A binder to this site on a bacterial plasmid stabilization protein had to cover a helix of mixed chemistry. The target's small Ala21 and Ala25 lay among the larger hydrophobic Val18, Leu20 and Leu26, while acidic and basic side chains ran alongside them from Glu13 to Glu33. The problem was to bury nonpolar surface while leaving those charges either solvated or paired. All structures and effects described here came from a structural model, and they remain plausible but untested predictions.

The target sequence was: MTRRTRRATKDLEQLPDVLLAKAEALIERLQTEPALGKKLKGRLEGKRSLRLGRTHRIIYCVDPLVVLTIVPRKDAYR

The starting design, a 93-residue minibinder, was: MKLTASDVSLSEKPKLREVTVLRRRVKGYELTTVVINRKGRLFFFLLLFDPRGNVEVLLSKRIRASEGERAVERILRELDRKFERAARRLLRQ

Predicted starting complex, target first:
Amino acid sequence: MTRRTRRATKDLEQLPDVLLAKAEALIERLQTEPALGKKLKGRLEGKRSLRLGRTHRIIYCVDPLVVLTIVPRKDAYR
Amino acid sequence: MKLTASDVSLSEKPKLREVTVLRRRVKGYELTTVVINRKGRLFFFLLLFDPRGNVEVLLSKRIRASEGERAVERILRELDRKFERAARRLLRQ
Repeated sequence: MTRRTRRATKDLEQLPDVLLAKAEALIERLQTEPALGKKLKGRLEGKRSLRLGRTHRIIYCVDPLVVLTIVPRKDAYR
Repeated sequence: MKLTASDVSLSEKPKLREVTVLRRRVKGYELTTVVINRKGRLFFFLLLFDPRGNVEVLLSKRIRASEGERAVERILRELDRKFERAARRLLRQ
């Protein structure tokens, strides 16, 4: 079971059913493939980003493995 | 391995939601069954991930938990058939 923050739980609850299903499948994959997402840099160093459909990203860290938030793809670049 | 109705929450009032996930890898692809109970609404998905991470929905179904275990078993049998068909197709390529 992959741990998730209260923020991530709230974010997941707001997703449409199809996107939620894709998110849960991806989060399950992180247990065996924690490096699946792209490493982030700068102030987000230590976190990773994984695409969720075309509209969102899953933000997580890997040591320990925790899903932090689900955000719109309109990226946090900068 | 496959899901049965006993693996699926039929609660009509989960506090948030209950999710069951079963994943299997086939030649760099992944076939994943997801069952979500959102306040007694059951959503069933069969998802195909290609090696690049693109996702296709092979099957989606929605019922109410109040429809009971027989309705869940029918959907799970359909999911299993679609899963096996997809897996065989992937193994042939």

It laid four β-strands against the helix. Each mutant was made from the best design so far and compared with it.

## Arg38→Ser

Applied to the starting design, Arg38→Ser was predicted to disfavor binding. From the binder's second strand, Arg38 had formed a salt bridge with target Asp17, hydrogen-bonded to the backbone of Glu13 and Leu15, and rested against Leu20. The mutant could not be placed reliably on the target, probably because serine was too short and lacked the charge to replace these interactions. Arginine was retained.

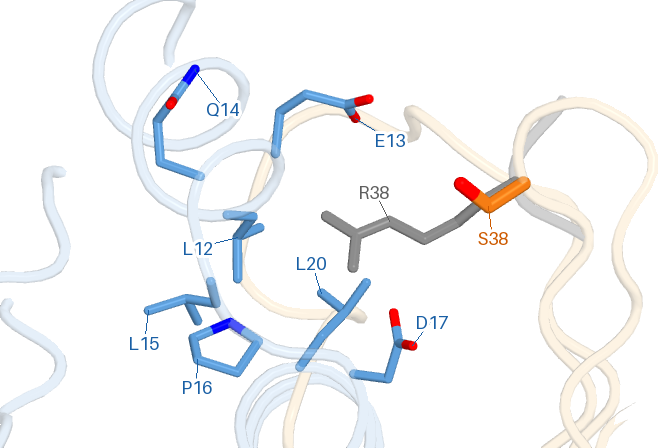
Arg38→Ser laid onto the earlier design's pose, with the old side chain in gray, the new one in orange and target residues, including Glu13, Leu15 and Asp17, in blue. Dashes in these pictures mark polar contacts in a single prediction; the description keeps to bonds found in a majority of the models.

## Glu30→Asp

Compared with the starting design, the Glu30→Asp mutant was predicted to bind more tightly. The shorter acid on the second strand kept the salt bridge with target Arg29 and stayed near the like charge of Glu33. It no longer packed against Arg29, and binder Arg23 lost its packing on target Glu28. A less flexible side chain may have formed the bridge at lower entropic cost, although the contacts showed no evident gain. Asp30 was carried forward.

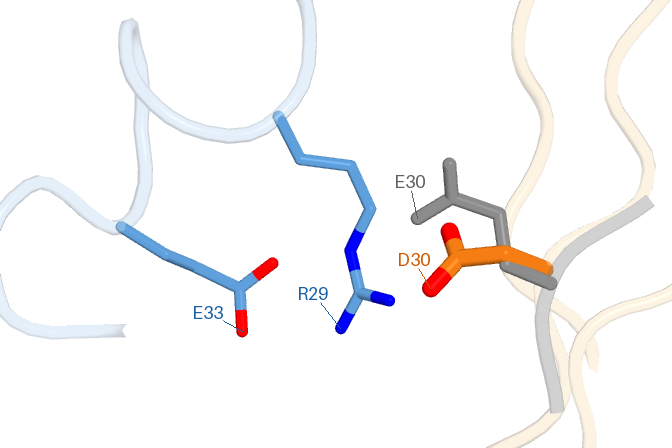
Glu30→Asp beside target Arg29 and Glu33.

## Phe45→Leu

Predicted affinity for the Phe45→Leu mutant went down. The ring on the third strand had spanned target Asp17, Val18 and Ala21, whereas leucine reached only Ala21. Binder Phe43 gained contact with Val18 and binder Arg62 paired with Asp17, but these apparently did not offset the shorter reach. Phe45 was kept.

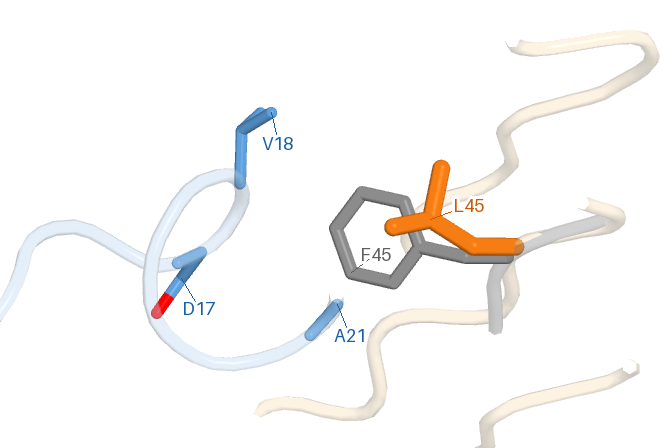
Phe45→Leu with target Asp17, Val18 and Ala21.

## Val34→Lys

Introduced into the best design so far, Val34→Lys strongly disfavored binding in the model. Valine on the second strand had packed against target Ala21, and with lysine no dependable arrangement of the complex emerged. A long, charged side chain facing an alanine methyl group would probably be both crowded and stripped of water. The mutation was discarded.

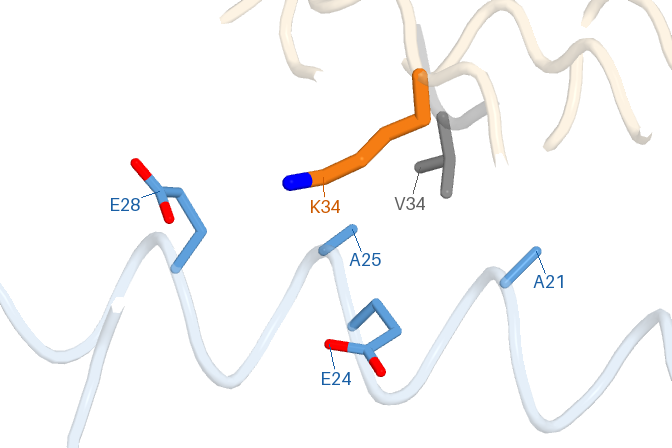
Val34→Lys with target Ala21, Glu24, Ala25 and Glu28.

## Arg25→Tyr

Relative to the best design so far, the Arg25→Tyr mutant was expected to bind more weakly. Arg25, on the first strand, had formed a salt bridge with target Glu33 while lying near the positive Arg29. Tyrosine made a hydrogen bond to Glu33 instead. Binder Arg23 also lost its bridge to Glu33, moved away from Arg29 and hydrogen-bonded to the backbone of target Glu28. The bulky ring may therefore have acted partly by disturbing its neighbor, and it was not kept.

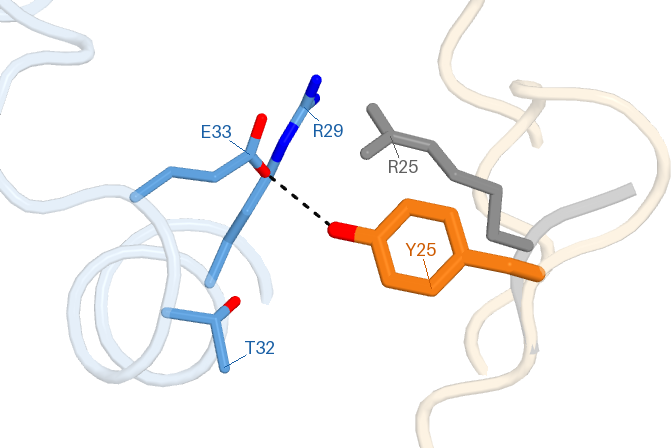
Arg25→Tyr near target Arg29, Thr32 and Glu33.

## Ile36→Trp

Computed affinity fell with Ile36→Trp. Isoleucine on the second strand had lain against target Leu20 and Ala21, and tryptophan added Asp17 to these. Although binder Leu47 gained contact with Ala21, binder Val34 lost it, and Arg38 gave up both its hydrogen bond to target Leu15 and its packing on Leu20. The indole seemed to win surface by displacing its neighbors, so Ile36 stayed.

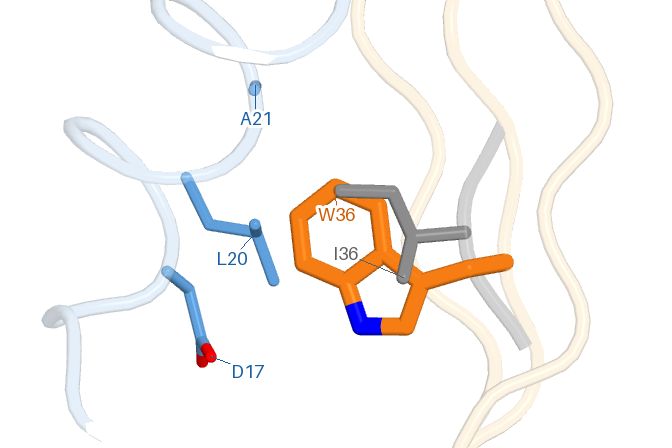
Ile36→Trp against target Asp17, Leu20 and Ala21.

## Phe49→Lys

Applied to the best design so far, Phe49→Lys was predicted to disfavor binding. Phenylalanine on the third strand had covered target Ala25 and Leu26. Lysine lost that packing and brought a positive charge close to target Arg29, and either effect could have contributed. The mutation was set aside.

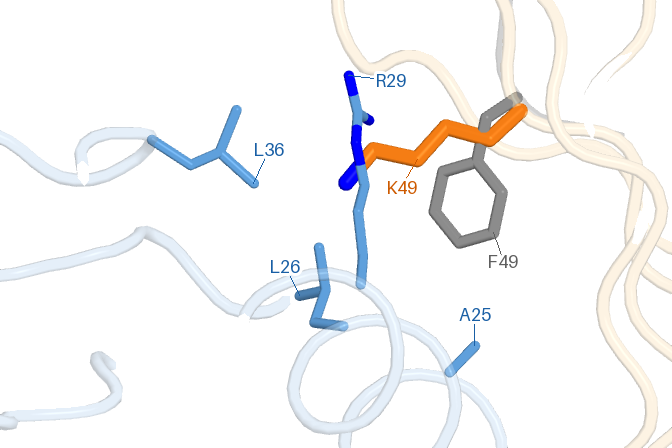
Phe49→Lys with target Ala25, Leu26, Arg29 and Leu36.

## Arg25→Asn and Val34→Gln

The mutant combining Arg25→Asn and Val34→Gln was predicted to bind far more weakly than the best design so far. The original residues had engaged target Glu33 and Ala21, respectively, and the model found no convincing pose without them. The earlier lysine result cast suspicion on the longer, polar side chain at position 34, but this pair alone could not separate the effects. Neither mutation was adopted.

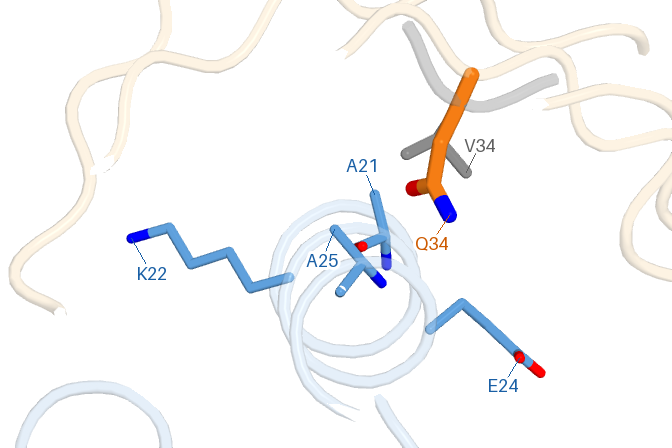
Val34→Gln with target Ala21, Lys22, Glu24 and Ala25.

## Arg17→Pro

Predicted affinity for the Arg17→Pro mutant rose sharply. In a binder loop, Arg17 had formed salt bridges with target Glu13 and Glu24 and touched Leu20, but it also lay close to the like charge of target Arg4. Proline simply packed against Glu13, while binder Leu16 gained contact with target Thr9 and binder Val21 with Glu24. Relief of repulsion and a stiffer loop may together have outweighed the lost bridges. Pro17 was carried forward with Asp30.

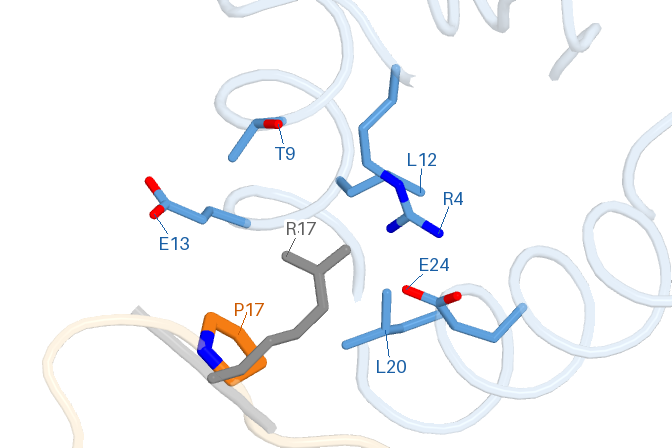
Arg17→Pro among target Arg4, Thr9, Glu13, Leu20 and Glu24.

## Arg23→Ala and Leu47→Gln

Together, Arg23→Ala and Leu47→Gln strongly disfavored binding in the model. Arg23 on the first strand had packed along target Arg29, hydrogen-bonded to target Thr32 and paired with Glu33, whereas alanine made no persistent contact. On the third strand, glutamine kept leucine's contact with target Lys22 and added Ala21, placing an amide against nonpolar surface. Either change could have been costly, and both were dropped.

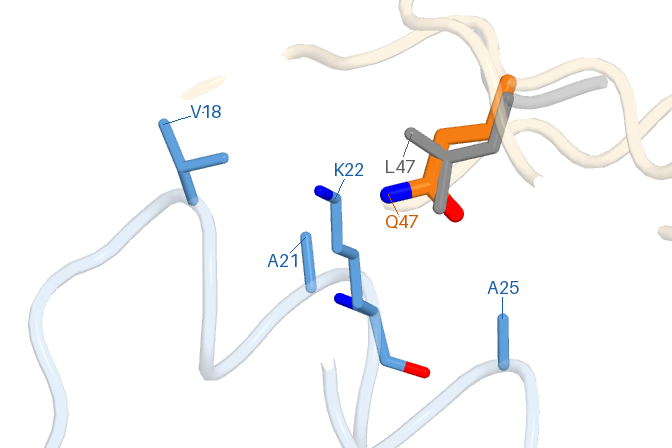
Leu47→Gln with target Val18, Ala21, Lys22 and Ala25.

## Arg38→Pro

Against the best design so far, the Arg38→Pro mutant was expected to bind much more weakly. Its position on the target was left uncertain. Proline could supply neither the charge for target Asp17 nor the hydrogen bonds to the Glu13 and Leu15 backbone, and its lack of a backbone NH may also have disrupted the second strand. Arg38 remained.

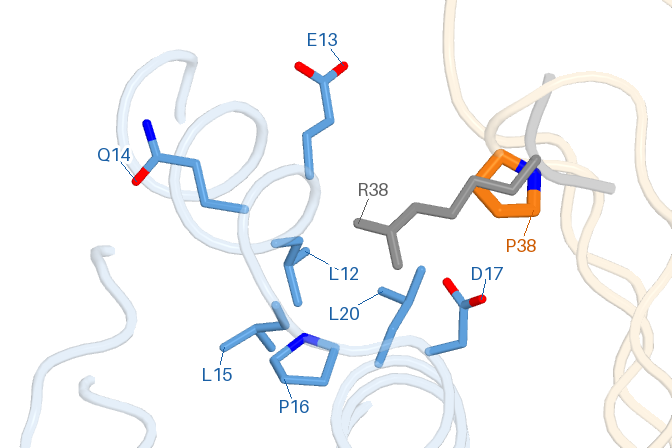
Arg38→Pro beside target Glu13, Leu15, Asp17 and Leu20.

## Arg25→Gln

Computed affinity for the Arg25→Gln mutant stayed about the same. Glutamine made no lasting contact with the target, so the attraction to Glu33 and the repulsion from Arg29 disappeared together and perhaps cancelled. This suggested that the earlier tyrosine had done more than remove a charge. The best design so far was unchanged.

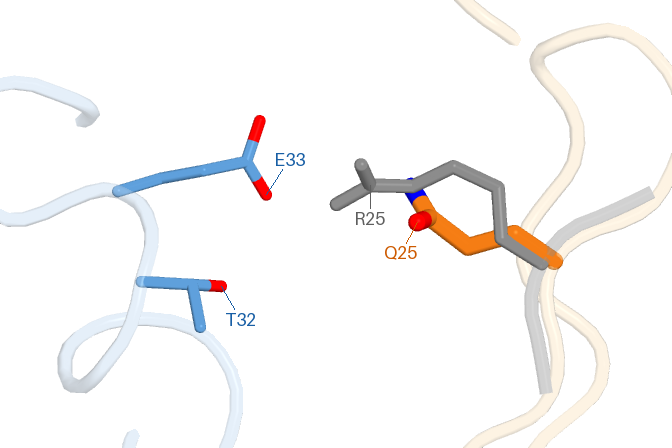
Arg25→Gln near target Thr32 and Glu33.

## Arg38→Glu

Applied to the best design so far, Arg38→Glu was predicted to disfavor binding greatly. No trustworthy pose was obtained. In the previous arrangement, the carboxylate would have faced target Asp17 and the backbone carbonyls of Glu13 and Leu15, presumably replacing attraction with repulsion. Arginine was again retained.

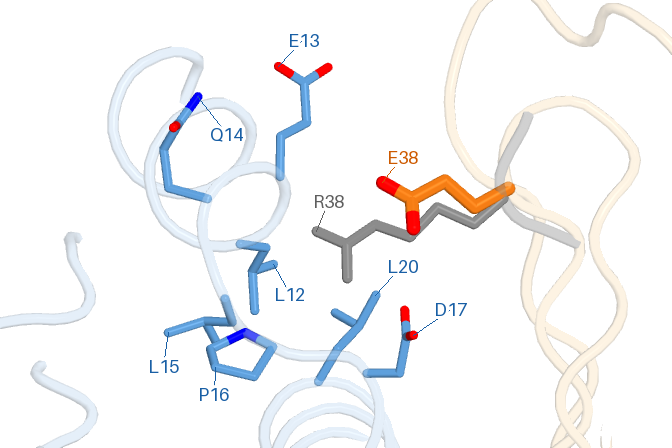
Arg38→Glu laid onto the earlier design's pose, with target Glu13, Leu15 and Asp17.

## Phe45→Arg

The Phe45→Arg mutant and the best design so far were predicted to bind about equally. Arginine packed against target Val18 and Ala21. As with leucine, binder Phe43 gained Val18 and binder Arg62 paired with Asp17, but here binder Leu16, Val21 and Leu47 lost contact with target Thr9, Glu24 and Lys22, respectively. Reaching Val18 may have mattered more than aromaticity, although leucine had been tested in an earlier design. Phe45 stayed.

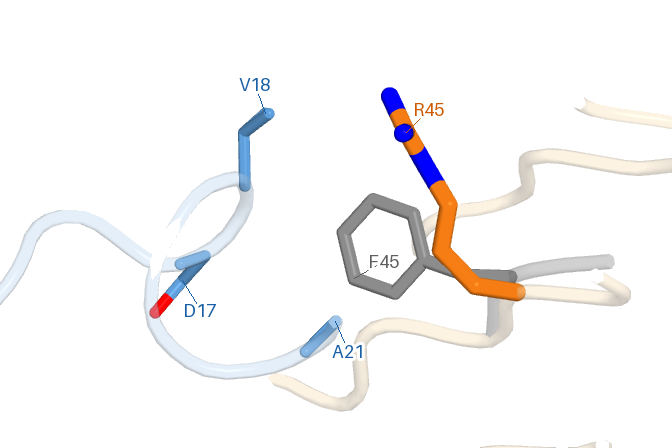
Phe45→Arg with target Asp17, Val18 and Ala21.

## Arg25→Asn

Predicted affinity was essentially unchanged by Arg25→Asn alone. Like glutamine, asparagine had no stable partner on the target. Elsewhere, binder Arg52 gained a backbone hydrogen bond to target Arg51, and binder Val21 lost contact with target Glu24. The result pointed to Val34→Gln as the likely liability in the earlier pair, with the caveat that Pro17 had since been added. Asn25 was not carried forward.

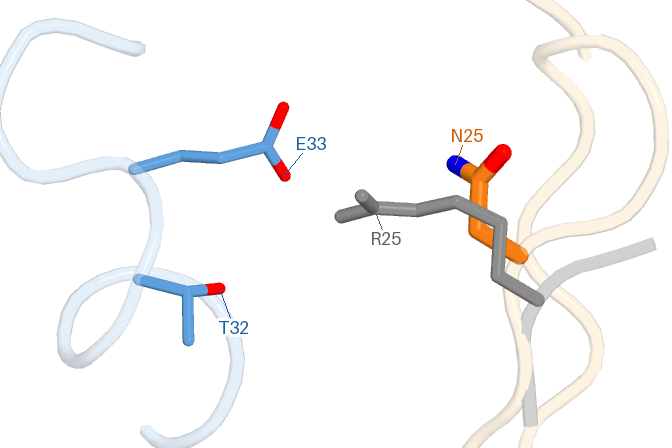
Arg25→Asn near target Thr32 and Glu33.

## Leu16→Lys and Phe49→Val

Applied together to the best design so far, Leu16→Lys and Phe49→Val favored binding in the model. In the loop, lysine kept leucine's contact with target Glu13 but lost Thr9. On the third strand, valine gave up target Ala25 and Leu26, instead packing against Arg29 and making a backbone hydrogen bond to it. Binder Arg23, Val34 and Ile36 gained packing on target Thr32, Glu24 and Asp17, respectively. Binder Val21 lost Glu24, while target Glu33 lost both its bridge to Arg23 and its unfavorable proximity to Asp30. An uncharged residue at position 49 plausibly suited Arg29 better than lysine had, but neither mutation could be credited alone. Both were kept.

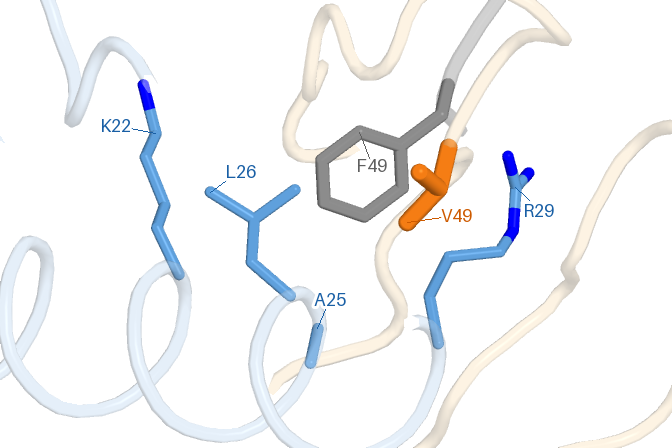
Phe49→Val with target Lys22, Ala25, Leu26 and Arg29.

## Requirements of the site

The best design overall combined Leu16→Lys, Arg17→Pro, Glu30→Asp and Phe49→Val. Its interface was modelled with confidence, and it was predicted to bind far better than the starting design.

Its sequence was: MKLTASDVSLSEKPKKPEVTVLRRRVKGYDLTTVVINRKGRLFFFLLLVDPRGNVEVLLSKRIRASEGERAVERILRELDRKFERAARRLLRQ

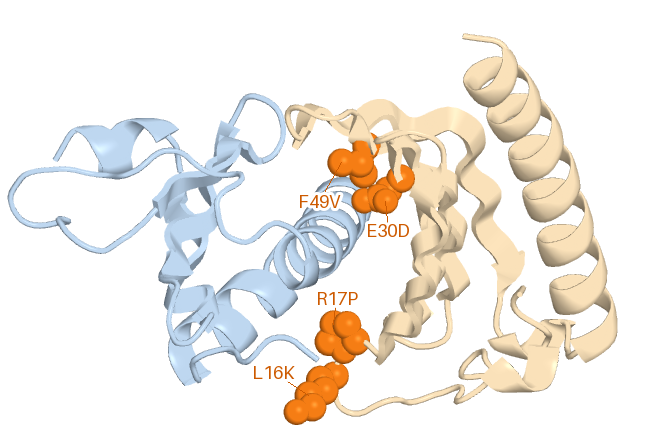
The whole final complex, with the target in pale blue, the binder in pale orange and the side chains that differ from the start as orange spheres.

The predictions favored a close-fitting hydrophobic center over target Ala21, with compact, β-branched residues at binder positions 34 and 36 and a side chain at 45 long enough to reach target Val18. At one end of the helix they favored Arg38, which paired with target Asp17 and donated hydrogen bonds to the neighboring backbone. Every replacement tried there lowered predicted affinity. In the binder's nearby loop, proline at 17 was much preferred to arginine.

At the other end, the predictions favored the short acid Asp30 opposite target Arg29, and valine at 49 when accompanied by Lys16. Binder Arg23 and Leu47 appeared worth keeping, although they were tested only as a pair, whereas position 25 accepted a neutral amide with little effect. The changes to avoid, as modelled, were longer polar or charged residues at 34, loss of arginine at 38, bulky aromatic rings at 25 and 36, shorter reach at 45, and a positive charge at 49 beside target Arg29.